Mutating a nanobody against a MarR family regulator

The target is a MarR family transcriptional regulator from the melanogaster group, possibly a single domain of it: MSSENSSDYREKEDDDMERIVWEGMDVLGASISKMTILQMVSVATDQKVLKIVDSVDEAIDNLIGKGLVCKQNGKYQIVNSKESAAELEKIGV

The starting nanobody, numbered sequentially along the chain, is: QVQLVESGGGLVQAEGSLRLSCLVSGDTSGTLFLGWYRQAPGKQREFVARISVFGGTEYADSVRGRFTISKDNSKKTLYLQMGSLQPEDTAVYYCRLRTSNSYWGQGTQVTVSS

A model of the two together, with the target as the first chain:
């Protein structure tokens, strides 16, 4: 019984914070510091930075591993490419 | 504690339209997504649409182009505008609020007659 664990229609709850972080970065644009990402998610979800920092850090690392975000000069930016479009569909963007 | 109450279901002819509402009450801090799911008799509950805290939307392929999800934060209400309804859209529709947990409404019946 694993239909919830299969890729059925973007219900990959493990990826929910990844989708939120990526979407917020897309809204902000350009190169973004980690603190700015944290503050954005904090305000949007009405949660303090301390409560969300670990999940946001993990989401950023996973997005980098998937090629959806890159780190350059200590800042983060989204990657817009043909390859990233396919990966974005997997996280429900 | 969070409560979700769906409304707006009913009987409609094929090619018709309905708008579902979901009133959200209680503490919604931590919300990542609000969404609609549906379950037809004898089938598993399936994803229909969701909207993120930033307003981004996602739709199941079967409803893309026919359904529109939206929310009104001032009224704490999630909407699903359903157009071009077909008999296969017949189901109980559930509202879901996603935080670190999932909260579900009790559902509203949508019946599409041919």
């Amino acid at each position: 019984m694993s239909s919830e664990n299969s890729s059925d229609y973007r219900e990959k709850e493990d990826d929910d914070m990844e989708r939120i972080v990526w979407e917020g970065m897309d809204v902000l644009g350009a190169s973004i510091s980690k603190m700015t990402i944290l503050q954005m998610v904090s305000v949007a979800t009405d949660q303090k930075v301390l409560k969300i920092v670990d999940s946001v850090d993990e989401a950023i690392d996973n997005l980098i591993g998937k090629g959806l975000v890159c780190k350059q000069n200590g800042k983060y930016q989204i990657v817009n490419s043909k390859e990233s479009a396919a990966e974005l569909e997997k996280i429900g963007v | 504690q969070v409560q979700l109450v769906e409304s707006g279901g009913g009987l409609v002819q094929a090619e018709g339209s309905l708008r579902l509402s979901c009133l959200v009450s209680g503490d919604t801090s931590g919300t990542l997504f609000l969404g609609w799911y549906r379950q037809a008799p004898g089938k598993q509950r399936e994803f229909v649409a969701r909207i993120s805290v930033f307003g981004g939307t996602e739709y199941a392929d079967s409803v893309r182009g026919r359904f529109t999800i939206s929310k009104d934060n001032s009224k704490k209400t999630l909407y699903l505008q359903m157009g071009s309804l077909q008999p296969e859209d017949t189901a109980v529709y559930y509202c879901r609020l996603r935080t670190s947990n999932s909260y579900w409404g009790q559902g509203t019946q949508v019946t599409v007659s041919s």

All structures and binding outcomes here are computational predictions, not measured results.

What happens to binding when the binder carries Phe54Trp, in CDR2, where phenylalanine rests against the target's Ile20, Glu23, Gly24, Met40 and Ala44? Binding is predicted to deteriorate. Tryptophan keeps those neighbors and adds a hydrogen bond to the Ile20 backbone, so the contacts do not explain the decline. The starting design remains the parent sequence.

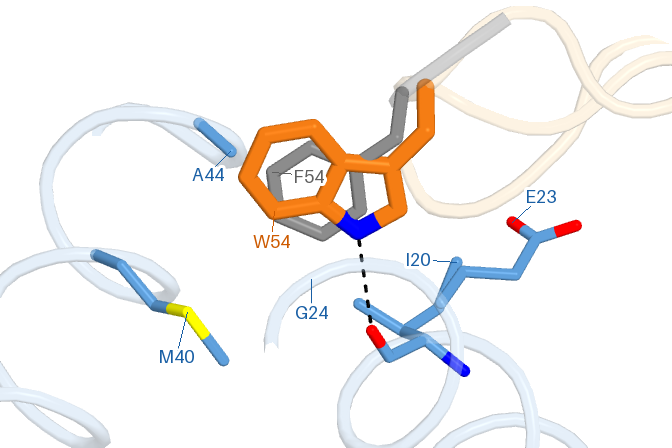
Phe54Trp is shown with target Ile20, Glu23, Gly24, Met40 and Ala44, with the old side chain gray, the new one orange and the target's residues blue. In every panel, a dashed line is a polar contact in that particular model; only those that persist from model to model count as bonds in the text.

If we introduce Glu58Tyr, replacing a CDR2 glutamate that forms a salt bridge with target Arg19 and touches Gly92, should we expect improvement? No, expect a decline. Tyrosine lies against Arg19 and hydrogen-bonds to Glu23, but the large ring may fit this spot too poorly to repay the lost charge pair.

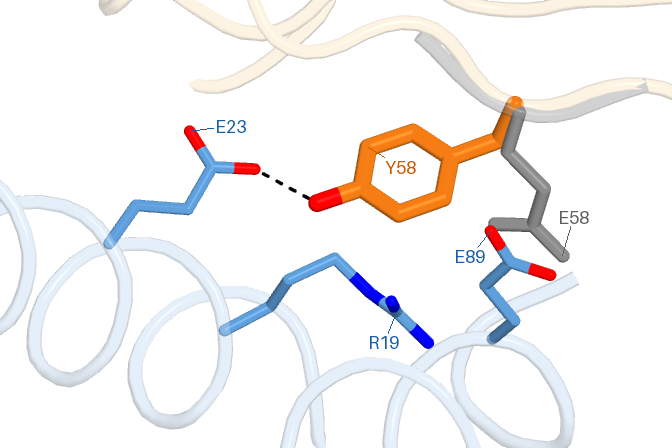
Glu58Tyr is shown with target Arg19, Glu23 and Glu89, the old binder overlaid on the new pose.

Might a mutant with Phe33His and Gly55Phe be expected to bind more poorly, given that Phe33 in CDR1 covers target Asp16, Arg19 and Ile20, while Gly55 in CDR2 only grazes Glu23? Yes, much poorer binding is expected. The model cannot place this binder reliably. A more polar ring at 33 or added bulk at 55 could be responsible, and the pair does not tell us which.

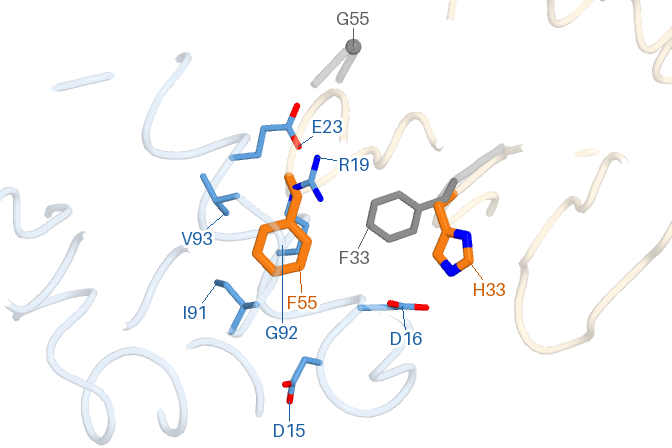
Phe33His and Gly55Phe are overlaid on the earlier pose, near target Asp16, Arg19, Glu23 and Gly92.

What follows from Gly30Gln, at a CDR1 glycine whose backbone hydrogen-bonds to that of target Thr45? Predicted binding deteriorates sharply. Glutamine reaches Gln47 and binder Leu32 now touches Thr45, but the backbone bond disappears, as does binder Val53's contact with Ile20. The loop may need glycine's small size and flexibility to approach the target properly.

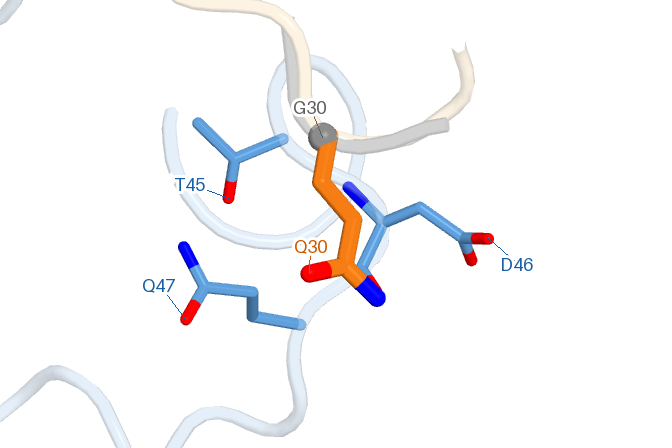
Gly30Gln is shown with target Thr45, Asp46 and Gln47, the old binder overlaid on the new pose.

Should we expect Phe33Leu to improve on the ring that spans target Asp16, Arg19 and Ile20? No, expect a decline. Leucine still meets Asp16 and Arg19 but misses Ile20, and binder Arg50 ends up near the like-charged Lys12 of the target. A broad aromatic face seems to cover this stretch of helix better.

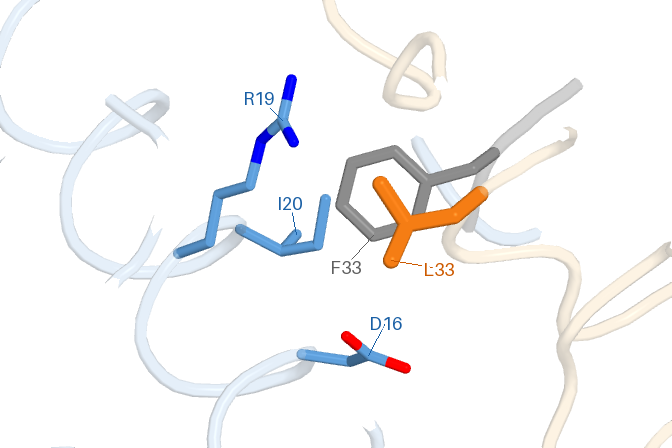
Phe33Leu is shown with target Asp16, Arg19 and Ile20.

Might a mutant with Phe54Trp and Gly56Arg be expected to bind more poorly, when Phe54 occupies the target's Ile20–Met40 patch and the Gly56 backbone, also in CDR2, hydrogen-bonds to Glu23? No; it is predicted to bind better. Trp54 again bonds to the Ile20 backbone, while Arg56 lies along Glu23 and forms a salt bridge with Asp26. The pose shifts, bringing binder Leu32 onto Asp16. Since tryptophan alone was unfavorable, the gain probably comes from arginine complementing this acidic surface, at least alongside Trp54. This double mutant becomes the parent sequence.

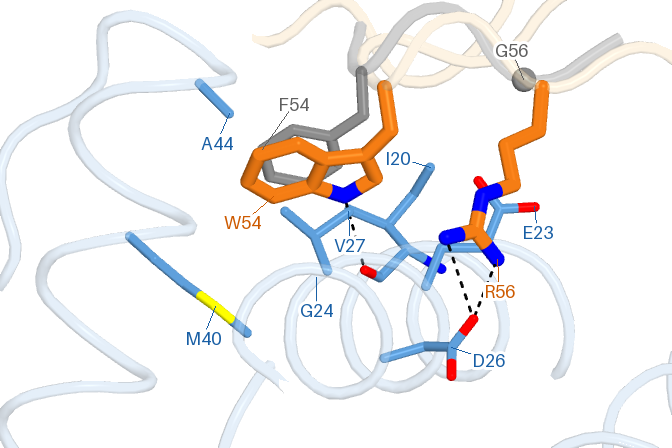
Phe54Trp and Gly56Arg are shown with target Ile20, Glu23, Asp26, Met40 and Ala44.

What happens with Thr31Gln and Val53Leu, where Thr31 in CDR1 just brushes target Thr45 and Val53 in CDR2 sits against Ile20 and Ala44? Binding is predicted to become far weaker. No dependable pose emerges. Leucine may crowd a snug hydrophobic site, or glutamine may disturb CDR1, but neither mutation is tested alone.

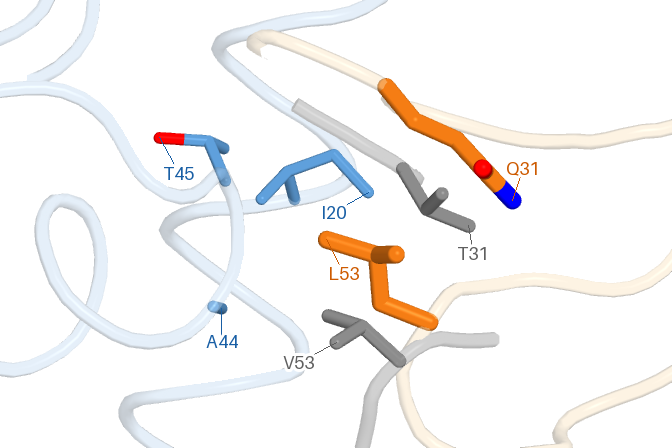
Thr31Gln and Val53Leu are shown with target Ile20, Ala44 and Thr45.

If we introduce Ser52Asn at the CDR2 serine that hydrogen-bonds to target Glu23, should the binder improve? No, expect a steep decline. Asparagine keeps a bond to Glu23 and touches Ile20, but the binder moves and its Phe33 leaves Arg19 and Ile20. The bond apparently needs to come from a side chain of serine's size.

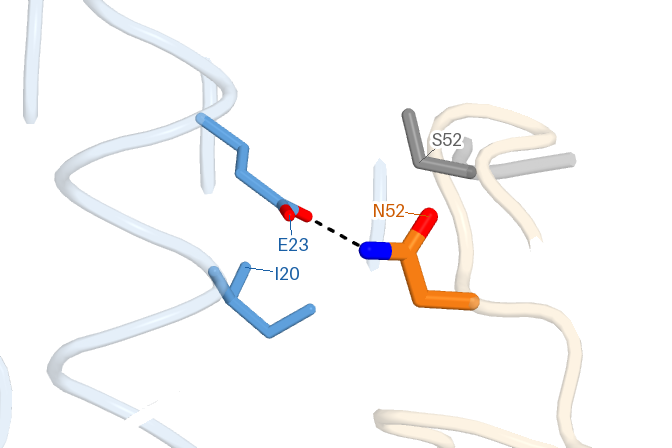
Ser52Asn is shown with target Ile20 and Glu23.

Might the Arg50Trp mutant be expected to bind more poorly, given that this CDR2 arginine pairs with target Asp16 and bonds to the Gly92 backbone, yet lies near the positive Arg19? Yes, far poorer binding is expected. The prediction settles on no clear arrangement. Removing the repulsion presumably cannot make up for putting a rigid, uncharged ring among polar partners.

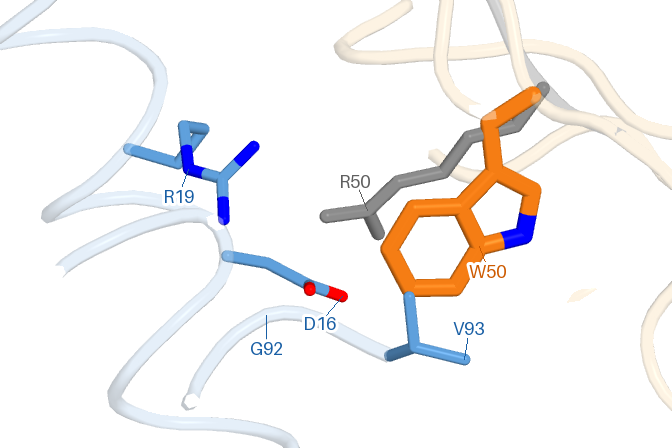
Arg50Trp is overlaid on the earlier pose, with target Asp16, Arg19, Gly92 and Val93.

How does binding respond to Leu32Phe, at a CDR1 leucine nestled against target Asp16 and Ile20? It is predicted to deteriorate greatly. Phenylalanine keeps both contacts and adds Met17 and Thr45, but the pose changes. The ring may be wedging the partners out of their preferred fit, so touching more residues need not help.

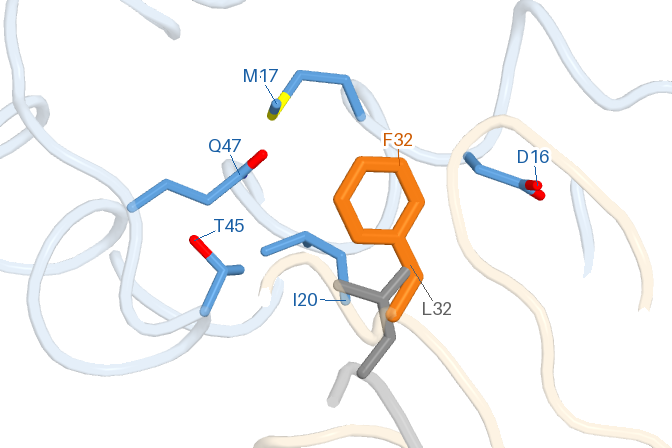
Leu32Phe is shown with target Asp16, Met17, Ile20 and Thr45.

Should we expect improvement from Ser52Gly, which removes the hydroxyl that bonds to target Glu23? No, expect a large decline. The binder's placement becomes uncertain. Taken with the asparagine mutant, this suggests that position 52 needs a side chain that is both small and able to donate a hydrogen bond.

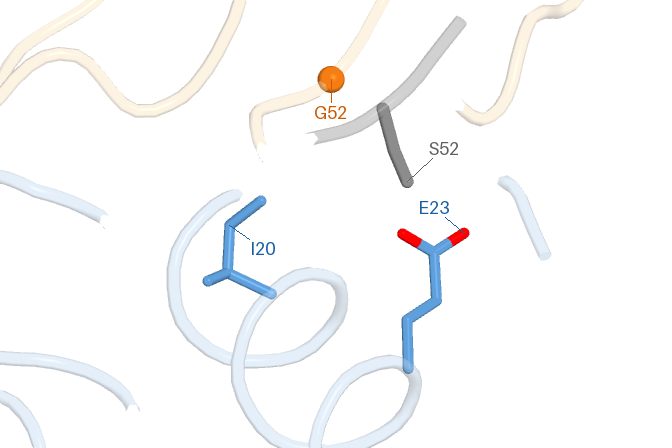
Ser52Gly is shown with target Ile20 and Glu23.

Might the Leu32Pro mutant, which replaces the leucine against target Asp16 and Ile20, be expected to bind more poorly? Yes, much poorer binding is expected. The model finds no convincing complex. Proline has less reach and constrains the backbone; since phenylalanine also fares badly, leucine's particular shape seems to matter.

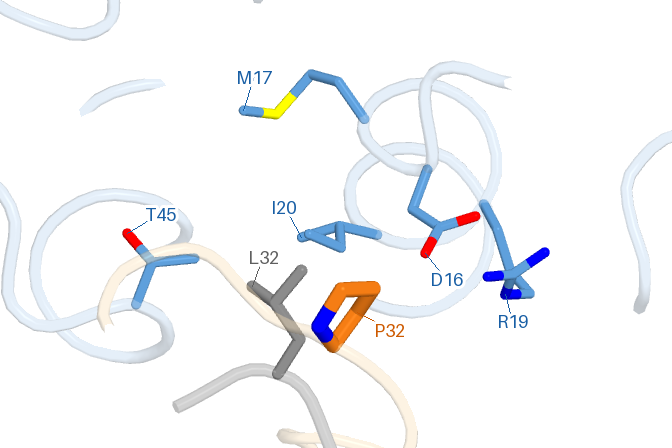
Leu32Pro is shown with target Asp16, Met17, Arg19, Ile20 and Thr45.

What happens when the binder carries Gly30His, at the glycine bonded to target Thr45 through their backbones? Modelled binding deteriorates severely. Histidine bonds to the backbone of Thr45 and Asp46 and touches Gln47. However, the binder is displaced: it gains a contact with Tyr9, but its Leu32 loses Asp16 and its Phe33 loses Arg19 and Ile20. As with glutamine, a side chain here seems to upset the neighboring packing.

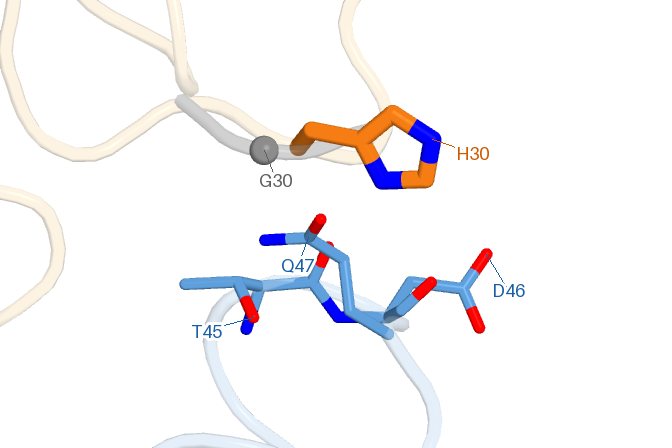
Gly30His is shown with target Thr45, Asp46 and Gln47.

If we put Phe33Arg where the ring meets target Asp16, Arg19 and Ile20, should we expect a gain? No, expect a major decline. No trustworthy pose results. Arginine could in principle pair with Asp16, but it would also face Arg19 and cover Ile20 poorly, which again points to a hydrophobic ring as the better fit.

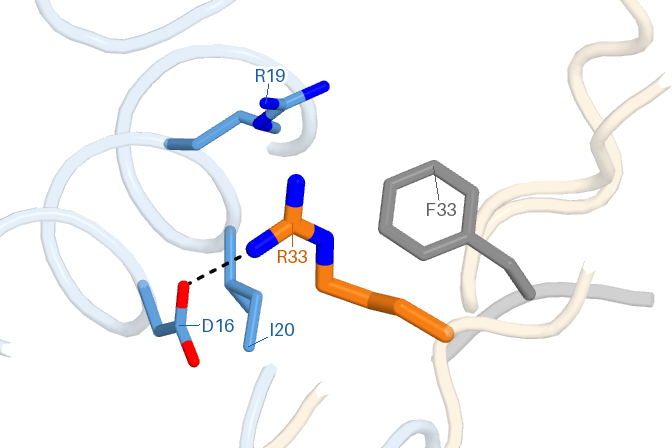
Phe33Arg is shown with target Asp16, Arg19 and Ile20.

Might the Glu58Ile mutant, which gives up the salt bridge with target Arg19, be expected to bind more poorly? No; it is predicted to bind better. Isoleucine rests on Arg19 and Val93. The binder repositions, bringing its framework residues Tyr37 and Arg45 onto target Tyr9 and easing its Arg50 away from Arg19, although Phe33 loses Arg19 and Ile20. The salt bridge thus looks dispensable. A compact hydrophobic group may suit Val93 better than tyrosine does, though tyrosine was tried in a different parent sequence. Glu58Ile is carried forward.

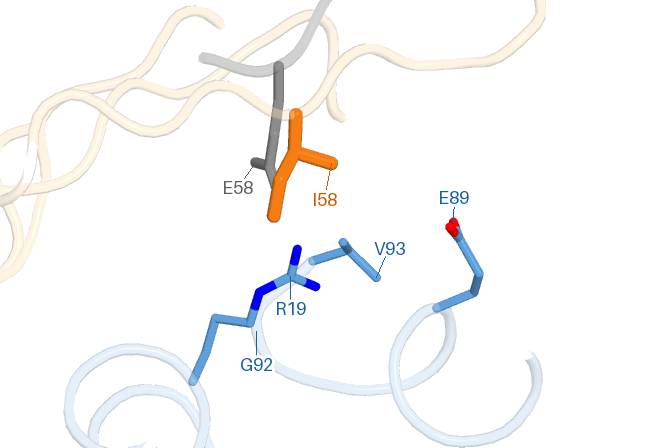
Glu58Ile is shown with target Arg19, Glu89, Gly92 and Val93.

What follows from Arg96Asn with Ser102Leu in CDR3, where Arg96 now forms a salt bridge with target Glu11 and Ser102 skims Ser3, Glu4 and Glu11? Predicted binding drops a long way. The model gives no reliable docking. Losing a positive charge beside this acidic segment is a plausible cause, but leucine's part cannot be separated out.

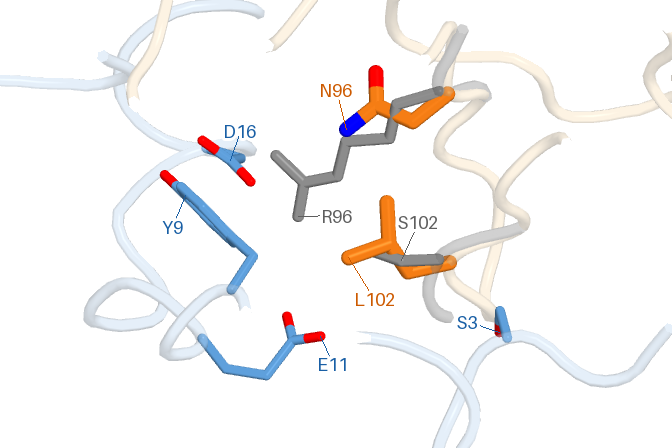
Arg96Asn and Ser102Leu are overlaid on the earlier pose, with target Ser3, Tyr9, Glu11 and Asp16.

If we introduce Ser102Pro, at that serine on the fringe of target Ser3, Glu4 and Glu11, should the binder improve? Yes, improvement is expected. Proline itself only grazes Glu13, but in the adjusted pose binder Phe33 regains Arg19 and Ile20 and adds Gly92. Meanwhile, binder Arg50 loses its Asp16 salt bridge and Ile58 leaves Arg19. The benefit is probably indirect, perhaps from a stiffer CDR3. This mutation is kept.

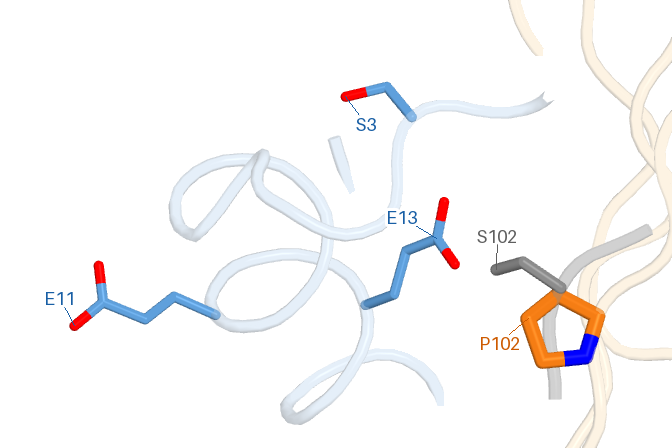
Ser102Pro is shown with target Ser3, Glu11 and Glu13.

The best design combines Phe54Trp, Gly56Arg, Glu58Ile and Ser102Pro, has a confidently modelled interface, and is predicted to bind far better than the start: QVQLVESGGGLVQAEGSLRLSCLVSGDTSGTLFLGWYRQAPGKQREFVARISVWGRTIYADSVRGRFTISKDNSKKTLYLQMGSLQPEDTAVYYCRLRTSNPYWGQGTQVTVSS

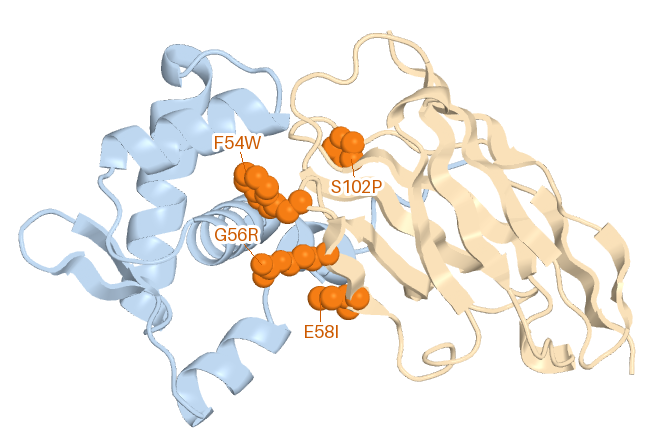
The final complex is shown with the target pale blue, the binder pale orange and the mutated side chains as orange spheres.

The predictions favor a closely fitted hydrophobic center around target Ile20, made of binder Leu32, Phe33, Val53 and an aromatic residue at 54 that reaches Met40 and Ala44. Tryptophan there comes out ahead only in company with Arg56. Around this center they favor positive side chains facing the target's acids: binder Arg56 at Asp26, Arg50 at Glu23, and Arg96 and Arg98 at Glu13, with Arg98 also reaching Asp16. They also favor glycine at 30 for the backbone bond to target Thr45, serine at 52 for Glu23, isoleucine at 58 beside Val93, and proline at 102, in a pose that lets the framework meet target Tyr9.

They disfavor adding a side chain at binder position 30, resizing 32 or 52, giving up the ring at 33, and placing large aromatics at 50 or 58. Above all, they favor preserving the fit of the whole interface, since an extra contact or hydrogen bond often accompanies weaker predicted binding.